# Design review: a helical minibinder for the IS1223 20.7 kDa protein

The surface under review is a helical stretch rich in valine and leucine, edged with charged side chains, together with a separate patch where a helix runs into a loop. It belongs to the uncharacterized 20.7 kDa protein of insertion element IS1223 from Lactobacillus johnsonii. Every structure and binding outcome here comes from computation, with no measurement behind it.

Target sequence: MTKYSTELKIEIVSKYLNHEDSIKGLAKQYNIHWTLIRRWVDKAKCQGLAALSVKHTKTTYSSDFKLNVVRYYLTHSIGVSKVAAKFNISDSQVYNWAKKFNEEGYAGLLPKQKGRPRKVPKKSKKTTKKLELSEKQKYEEKILKQEAELERLRVENLVLKKVAARYPRYPTNKKHN

Starting binder: SLMSRIVSVIFELIADPDMTYRQLRALLQILRELDRMPGVSSYNRRRIRQAMRRARRKMRRMEEAANQ

A model of the two together, with the target as the first chain:
């Protein structure tokens, strides 16, 4: 019956994420059971703040969240399934985001949904504050992409060198003496 | 054939104890590309898929060891 507005949920979760108060402190301040606040915080950590407004938006993931998933996958000795479980997403999402990042960098992780439809949306994506975050993530993207490409080239070289050693093309130059 | 030689070497690399997790992940990407190539014989495509399963199994064991 009485339920909390999306704006209130976002306010409370944002205060927690900015380290302004504890979950129990926020529960006392807003007179809301702490288990509800924990649920909202967990949902936002997993799926981003947009997940708290389910009435208008399907589950979407922030670009920062996707980058964190991809960074974790690329920098750890961990499989797609374990990453998916850790971040509470599907194996397909981990694989697809890593693939998009490899192909398009950070831009491949930006939201491109049709609900934002017109080409005119580029105004909304040009906020200066997003640009500052994009610069840090762009640099990080370049490093991650270069490291992945280097590793792939090293492995290709290793395969080719081993083939050449195992199956030499040139005959041994031993005379038939 | 060249493809058959490449696949044989890939099996040897998967078995190599000095292969790292990141190298195996890169090797899996190479195998996926080989599996998508036109003109690969059904025999070699079957071997490519066997190599992918073996590499995934080895990576799984390494993940479990890292989590201990």
């Amino acid at each position: 019956m009485t339920k909390y507005s999306t704006e209130l949920k976002i306010e409370i979760v944002s205060k927690y994420l900015n380290h302004e108060d504890s979950i129990k402190g926020l529960a006392k301040q807003y007179n809301i059971h702490w288990t509800l606040i924990r649920r909202w915080v967990d949902k936002a950590k997993c799926q981003g703040l947009a997940a708290l407004s389910v009435k208008h938006t399907k589950t979407t993931y922030s670009s920062d969240f996707k980058l964190n998933v991809v960074r974790y996958y690329l920098t750890h000795s961990i499989g797609v399934s374990k990453v998916a479980a850790k971040f509470n997403i599907s194996d397909s999402q981990v694989y697809n985001w890593a693939k998009k990042f490899n192909e398009e960098g950070y831009a491949g992780l930006l939201p491109k949904q049709k609900g934002r439809p017109r080409k005119v949306p580029k105004k909304s994506k040009k906020t200066t504050k997003k640009l500052e975050l994009s610069e840090k993530q762009k640099y990080e993207e370049k490093i991650l992409k270069q490291e992945a490409e280097l590793e792939r080239l090293r492995v290709e070289n290793l395969v080719l060198k081993k083939v050449a050693a195992r199956y030499p093309r040139y005959p041994t130059n031993k005379k038939h003496n | 054939s060249l493809m058959s030689r490449i696949v044989s070497v890939i099996f040897e690399l998967i078995a190599d104890p000095d292969m790292t997790y990141r190298q195996l992940r890169a090797l899996l990407q190479i195998l996926r590309e080989l599996d998508r190539m036109p003109g690969v014989s059904s025999y070699n495509r079957r071997r490519i898929r066997q190599a992918m399963r073996r590499a995934r199994r080895k990576m799984r064991r390494m993940e479990e060891a890292a989590n201990q």

The binder has 68 residues and three helices. Helix 1 lies against target Val159, Val163 and Tyr167. Helix 2 covers target Val155 and reaches the loop around Ile78, which helix 3 also touches. Each round makes substitutions in the incumbent, the best binder so far.

## Helix 2 against target Val155

Round 1 tries Leu27Phe + Gln29Asp + Glu63Val. Leu27 rests on target Val155, Gln29 grazes Arg152, and Glu63 hydrogen-bonds to the backbone of Gly79. Computed binding goes down, and no reliable pose emerges. Crowding by phenylalanine or the loss of a hydrogen-bonding side chain could be responsible, but the effects cannot be separated.

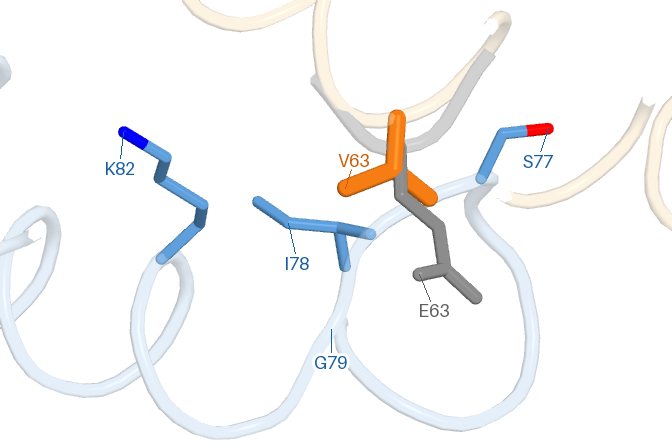
Glu63Val near target Ser77, Ile78, Gly79 and Lys82, with the old binder overlaid on the new pose, the old side chain gray, the new one orange and target residues blue. Throughout, dashed lines are the polar contacts of just the one model drawn; some don't hold up in repeat predictions, and the text doesn't count them.

In round 2, Ser8Asn + Ala26Gly replaces a serine that brushes target Tyr167 and an alanine seated on Glu151 and Val155. The calculation disfavors the pair. Asn8 hydrogen-bonds to Tyr167, but Gly26 hardly reaches the target, and the pose shifts, taking binder Leu13 off Leu158, Val159 and Lys162. Glycine removes a packing methyl group and may loosen the helix, though its share of the loss is unknown.

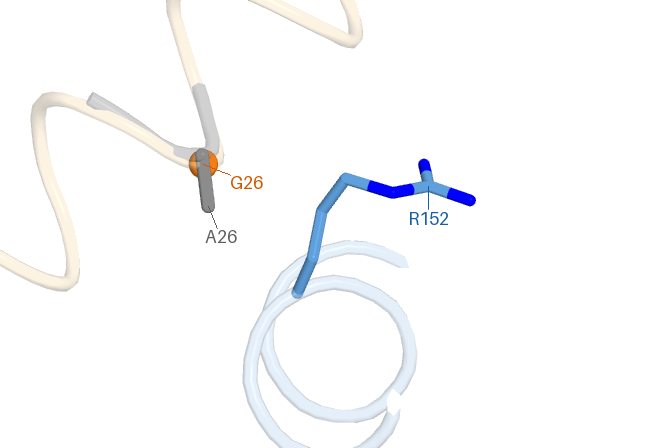
Ala26Gly beside target Arg152, with the old binder overlaid on the new pose.

## The flanks of the target helix and the Ile78 loop

Round 3 brings Arg5Trp + Ile30Leu + Glu33Trp. Arg5 lies on target Tyr167, Ile30 covers Val155 and Glu156, and Glu33 forms a salt bridge with Arg152. Computed binding holds level, so the starting design stays. In a shifted pose, Trp5 spreads over Val163, Tyr167 and Arg169, while Leu30 keeps only Glu156 and Trp33 finds no lasting partner. The gains may offset the losses.

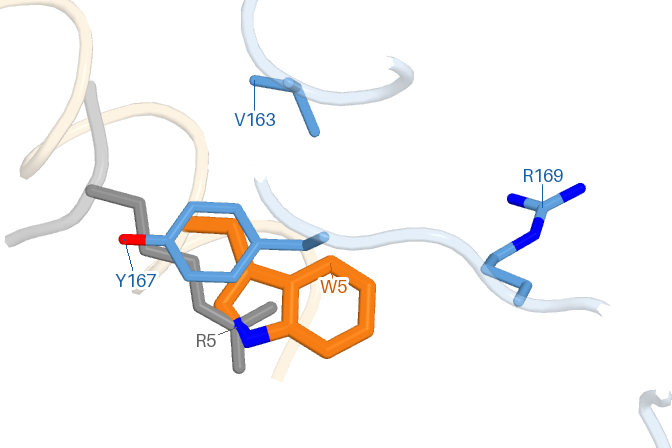
Arg5Trp with target Val163, Tyr167 and Arg169.

Tyr21Ala + Gln29Pro + Arg32Lys follows in round 4. Tyr21 lies against target Ser77 and Ile78 and hydrogen-bonds to the loop backbone, Gln29 skims Arg152, and Arg32 leans on Tyr95. The calculation has no clear preference. Ala21 just reaches Ser77, Lys32 has no stable contact, and Pro29 settles on Arg152. Binder Glu63 gains contacts with target Gly79 and Val80, perhaps compensating for the missing ring.

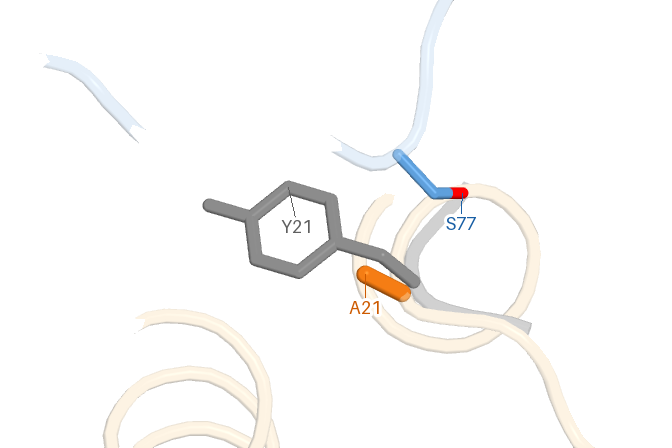
Tyr21Ala near target Ser77, with the old binder overlaid on the new pose.

## Helix 1 against target Val159

Round 5 tests Val9Ser + Leu13Trp + Glu63Leu. Val9 sits among target Val159, Lys162 and Val163, Leu13 meets Leu158, Val159 and Lys162, and Glu63 bonds to the Gly79 backbone. The variant is predicted to bind far worse and cannot be placed with confidence. A small polar residue and a bulky ring plausibly spoil a close hydrophobic fit. However, both rounds that replace Glu63 lose the pose, so that substitution may contribute too.

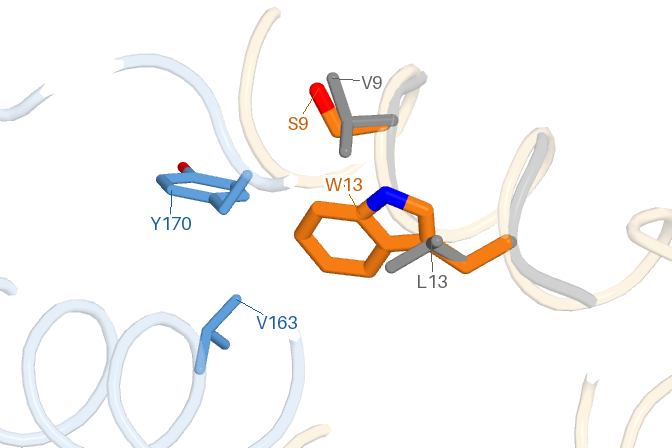
Leu13Trp and Val9Ser with target Val163 and Tyr170, the old binder overlaid on the new pose.

## Around target Tyr73 and Tyr167

Round 6 makes Tyr21Gln + Arg25Phe. Tyr21 holds the target loop, while Arg25 lies against Tyr73 and hydrogen-bonds to the backbones of Tyr73, His76 and Ile78. Predicted binding is about the same. Gln21 only grazes the loop and Phe25 makes no persistent contact, but binder Arg22 now bonds to the Tyr73 backbone. The neighboring arginine seems to take over part of the job.

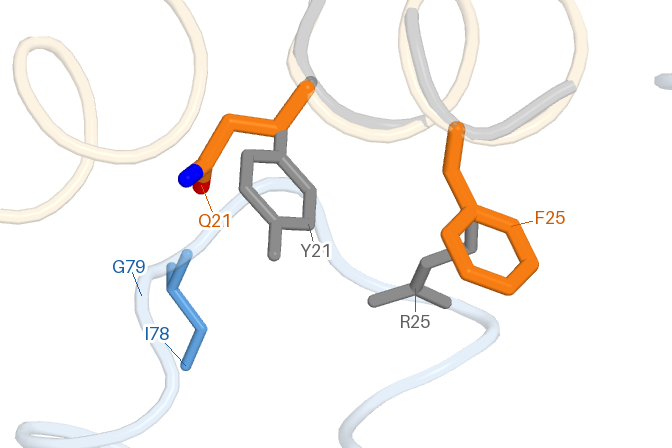
Tyr21Gln and Arg25Phe near target Ile78 and Gly79, with the old binder overlaid on the new pose.

In round 7, Arg5Ala + Phe11Arg shortens the residue on target Tyr167 and replaces a phenylalanine with no regular target partner. Computed binding is essentially unchanged. Ala5 still meets Tyr167, Arg11 stays unengaged, and binder Ile6 picks up Val163. Position 5 apparently needs neither length nor charge.

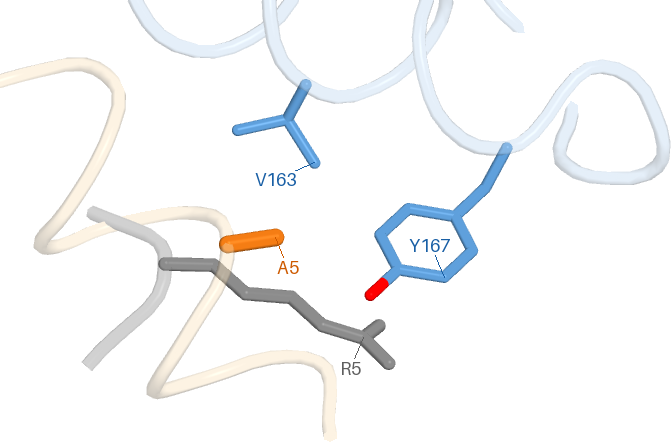
Arg5Ala with target Val163 and Tyr167.

Round 8 combines Arg5Val + Ile6Trp + Ile30Trp. Arg5 contacts target Tyr167, Ile6 lightly touches Val159 and Val163, and Ile30 rests on Val155 and Glu156. The calculation neither favors nor disfavors the set. Val5 meets Val163 and Tyr167, Trp6 covers Val159 and Leu160, and Trp30 stretches from Arg152 to Val159. The surface seems to have room for large rings, and the contacts do not explain why the added packing earns nothing.

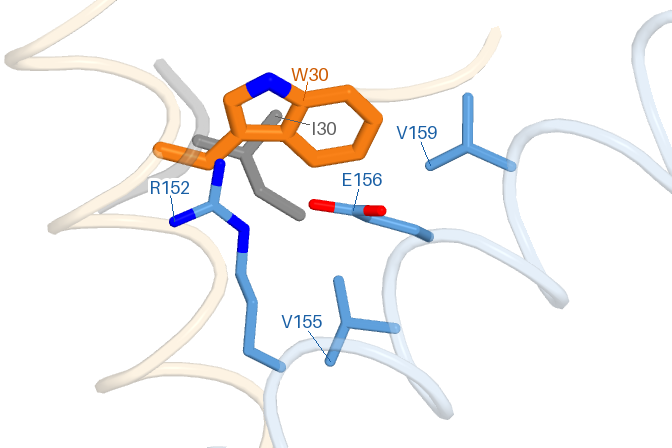
Ile30Trp against target Arg152, Val155, Glu156 and Val159.

Round 9 applies Glu12Trp + Tyr21Gln + Arg25Val, still to the starting design. Glu12 forms a salt bridge with target Arg166, and Tyr21 and Arg25 bond to the backbone in and beside the loop. Computed binding stays about level. Trp12 lies against Arg166, Gln21 reproduces the tyrosine's loop contacts, and Val25 scarcely reaches Tyr73. Packing may stand in for the charge pair, and Arg25 again appears replaceable in this setting.

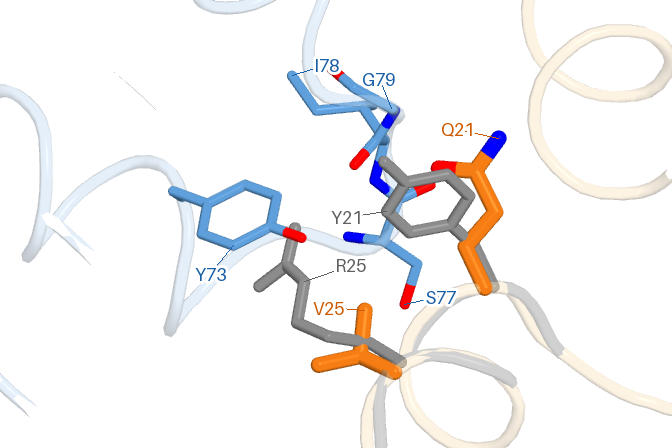
Tyr21Gln and Arg25Val with target Tyr73, Ser77, Ile78 and Gly79, the old binder overlaid on the new pose.

## The charged rim and the adjoining loop

Round 10 introduces Arg22Thr + Gln29Ala + Leu34Tyr. Arg22 brushes target Leu74, Glu147 and Glu151, Gln29 brushes Arg152, and Leu34 has no lasting contact. Computed binding goes up, and this variant becomes the incumbent. Thr22 and Ala29 remain marginal contacts, while Tyr34 hydrogen-bonds to target Glu156. Tyrosine offers reach and a donor for the carboxylate, making it a plausible contributor, though no variant isolates it.

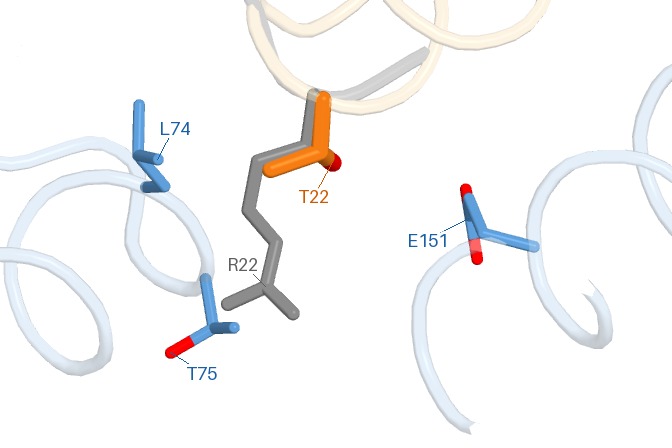
Arg22Thr near target Leu74, Thr75 and Glu151, with the old binder overlaid on the new pose.

Glu12Asp + Tyr21Leu comes in round 11. Glu12 pairs with target Arg166, while Tyr21 has no steady partner in this incumbent. The variant is predicted to bind slightly better, and both substitutions carry forward. Asp12 keeps the salt bridge, Leu21 rests on Ile78, and binder Arg25 gains packing and a hydrogen bond with Tyr73. The small gain may reflect an aliphatic match at the loop or a less flexible acid.

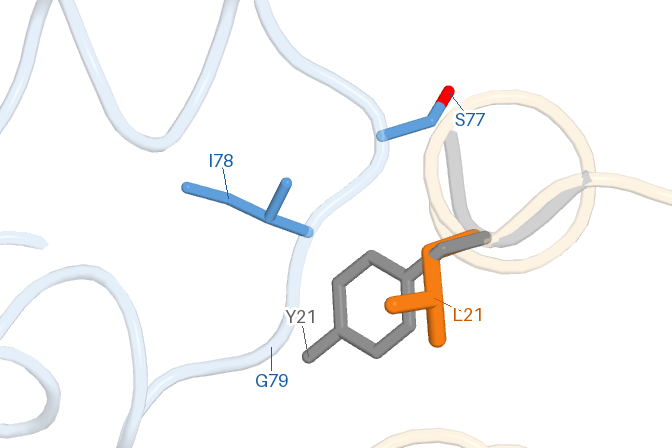
Tyr21Leu beside target Ser77, Ile78 and Gly79, with the old binder overlaid on the new pose.

Round 12 tries Gln23Trp + Arg25Leu. Gln23 lies on target Val155, and Arg25 holds Tyr73 and the loop backbone. Computed binding falls. Trp23 covers Val155 and Leu158, Leu25 moves to Ala98 and Asn102, and the shifted pose pulls binder Val9 and Leu13 off Val159. Since earlier replacements of Arg25 are tolerated, disturbed hydrophobic packing is a likelier explanation than the lost arginine bonds alone.

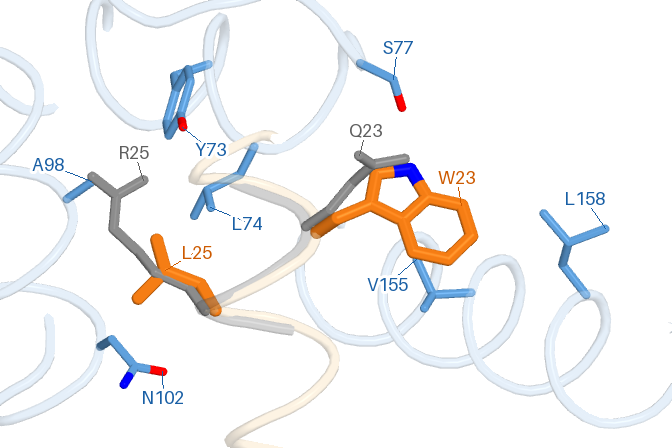
Arg25Leu and Gln23Trp with target Tyr73, Leu74, Ser77, Ala98, Asn102, Val155 and Leu158, the old binder overlaid on the new pose.

## From target Arg152 to Tyr167

Round 13 makes Ser8Asn + Ile30Val + Ser42Arg. Ser8 skims target Arg166 and Tyr167, Ile30 contacts Arg152, Val155 and Glu156, and Ser42 has no regular partner. The calculation favors the set, which becomes the incumbent. Asn8 hydrogen-bonds to Tyr167, Val30 keeps Arg152 and Glu156, and Arg42 remains unengaged. Binder Ile6 and Tyr34 gain packing on Val163 and Glu156, respectively, perhaps because the smaller valine lets the helices settle. Asn8 makes the same bond in the disfavored round 2, so that bond does not guarantee a gain.

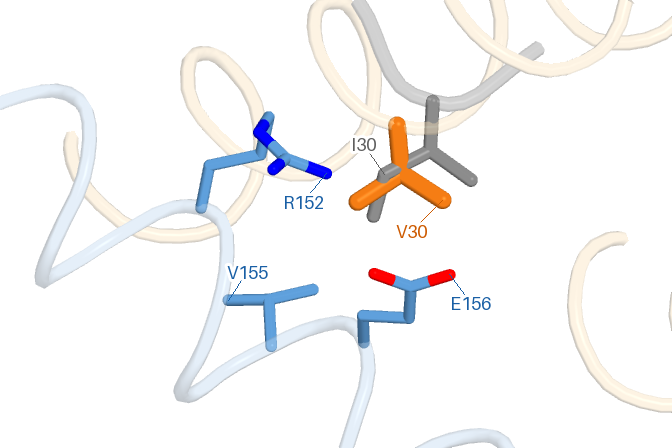
Ile30Val with target Arg152, Val155 and Glu156.

Round 14 tests Arg5Met + Ala26Gly + Ala29Gly. Arg5 sits on target Tyr167, Ala26 on Glu151 and Val155, and Ala29 now on Arg152. Computed binding hardly moves, and the incumbent stays. Met5 spans Tyr167 and Tyr170, both glycines make only glancing contact, and the binder's first residues engage the target's C-terminal tail. Those additions may offset weaker helix 2 packing, and Ala26Gly evidently need not bring a net loss.

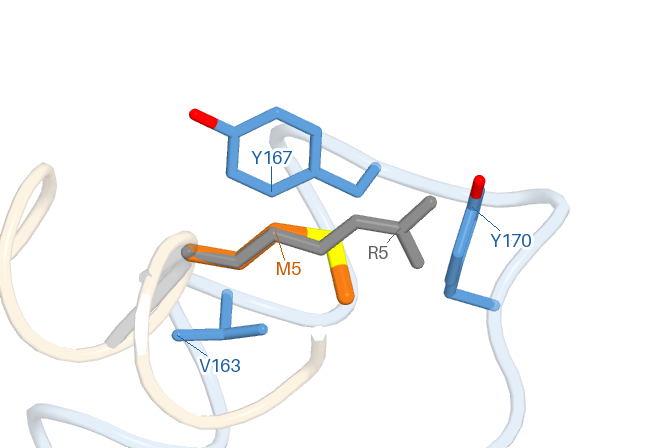
Arg5Met near target Val163, Tyr167 and Tyr170, with the old binder overlaid on the new pose.

## The whole interface

The best design is the round 13 variant, carrying Ser8Asn + Glu12Asp + Tyr21Leu + Arg22Thr + Gln29Ala + Ile30Val + Leu34Tyr + Ser42Arg. It is predicted to bind far better than the start, with moderate confidence in the modelled interface.

Final binder: SLMSRIVNVIFDLIADPDMTLTQLRALLAVLREYDRMPGVSRYNRRRIRQAMRRARRKMRRMEEAANQ

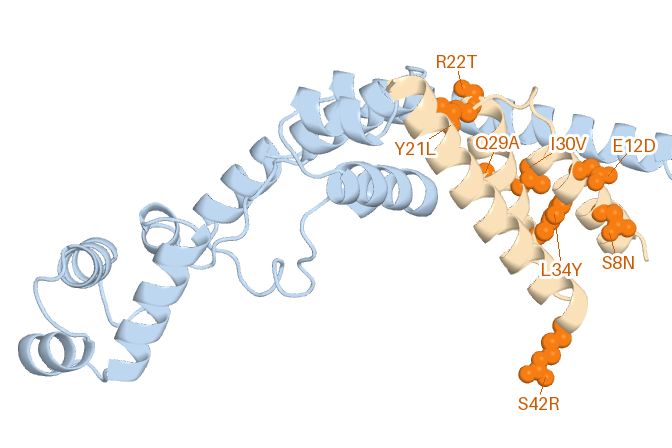
The final complex, with the target pale blue, the binder pale orange and side chains that differ from the start shown as orange spheres.

The predictions favor modestly sized aliphatic side chains over the target's valines: binder Val9, Ile10 and Leu13 around Val159, Ile6 on Val163, and Ala26 and Leu27 on Val155. Around this core, the favored combinations place an acid at binder position 12 opposite Arg166, an amide at 8 beside Tyr167, a tyrosine at 34 reaching Glu156, and small side chains at 22, 29 and 30. Binder positions 5 and 21 accept varied chemistry.

The calculations give no reason to add bulk, since no tryptophan-bearing variant improves on its incumbent. They suggest caution in replacing binder Glu63, making position 9 polar, or enlarging 13, 23 or 27, although each change is tested only alongside others. Above all, they disfavor combinations that pull helix 1 off the hydrophobic patch around target Val159.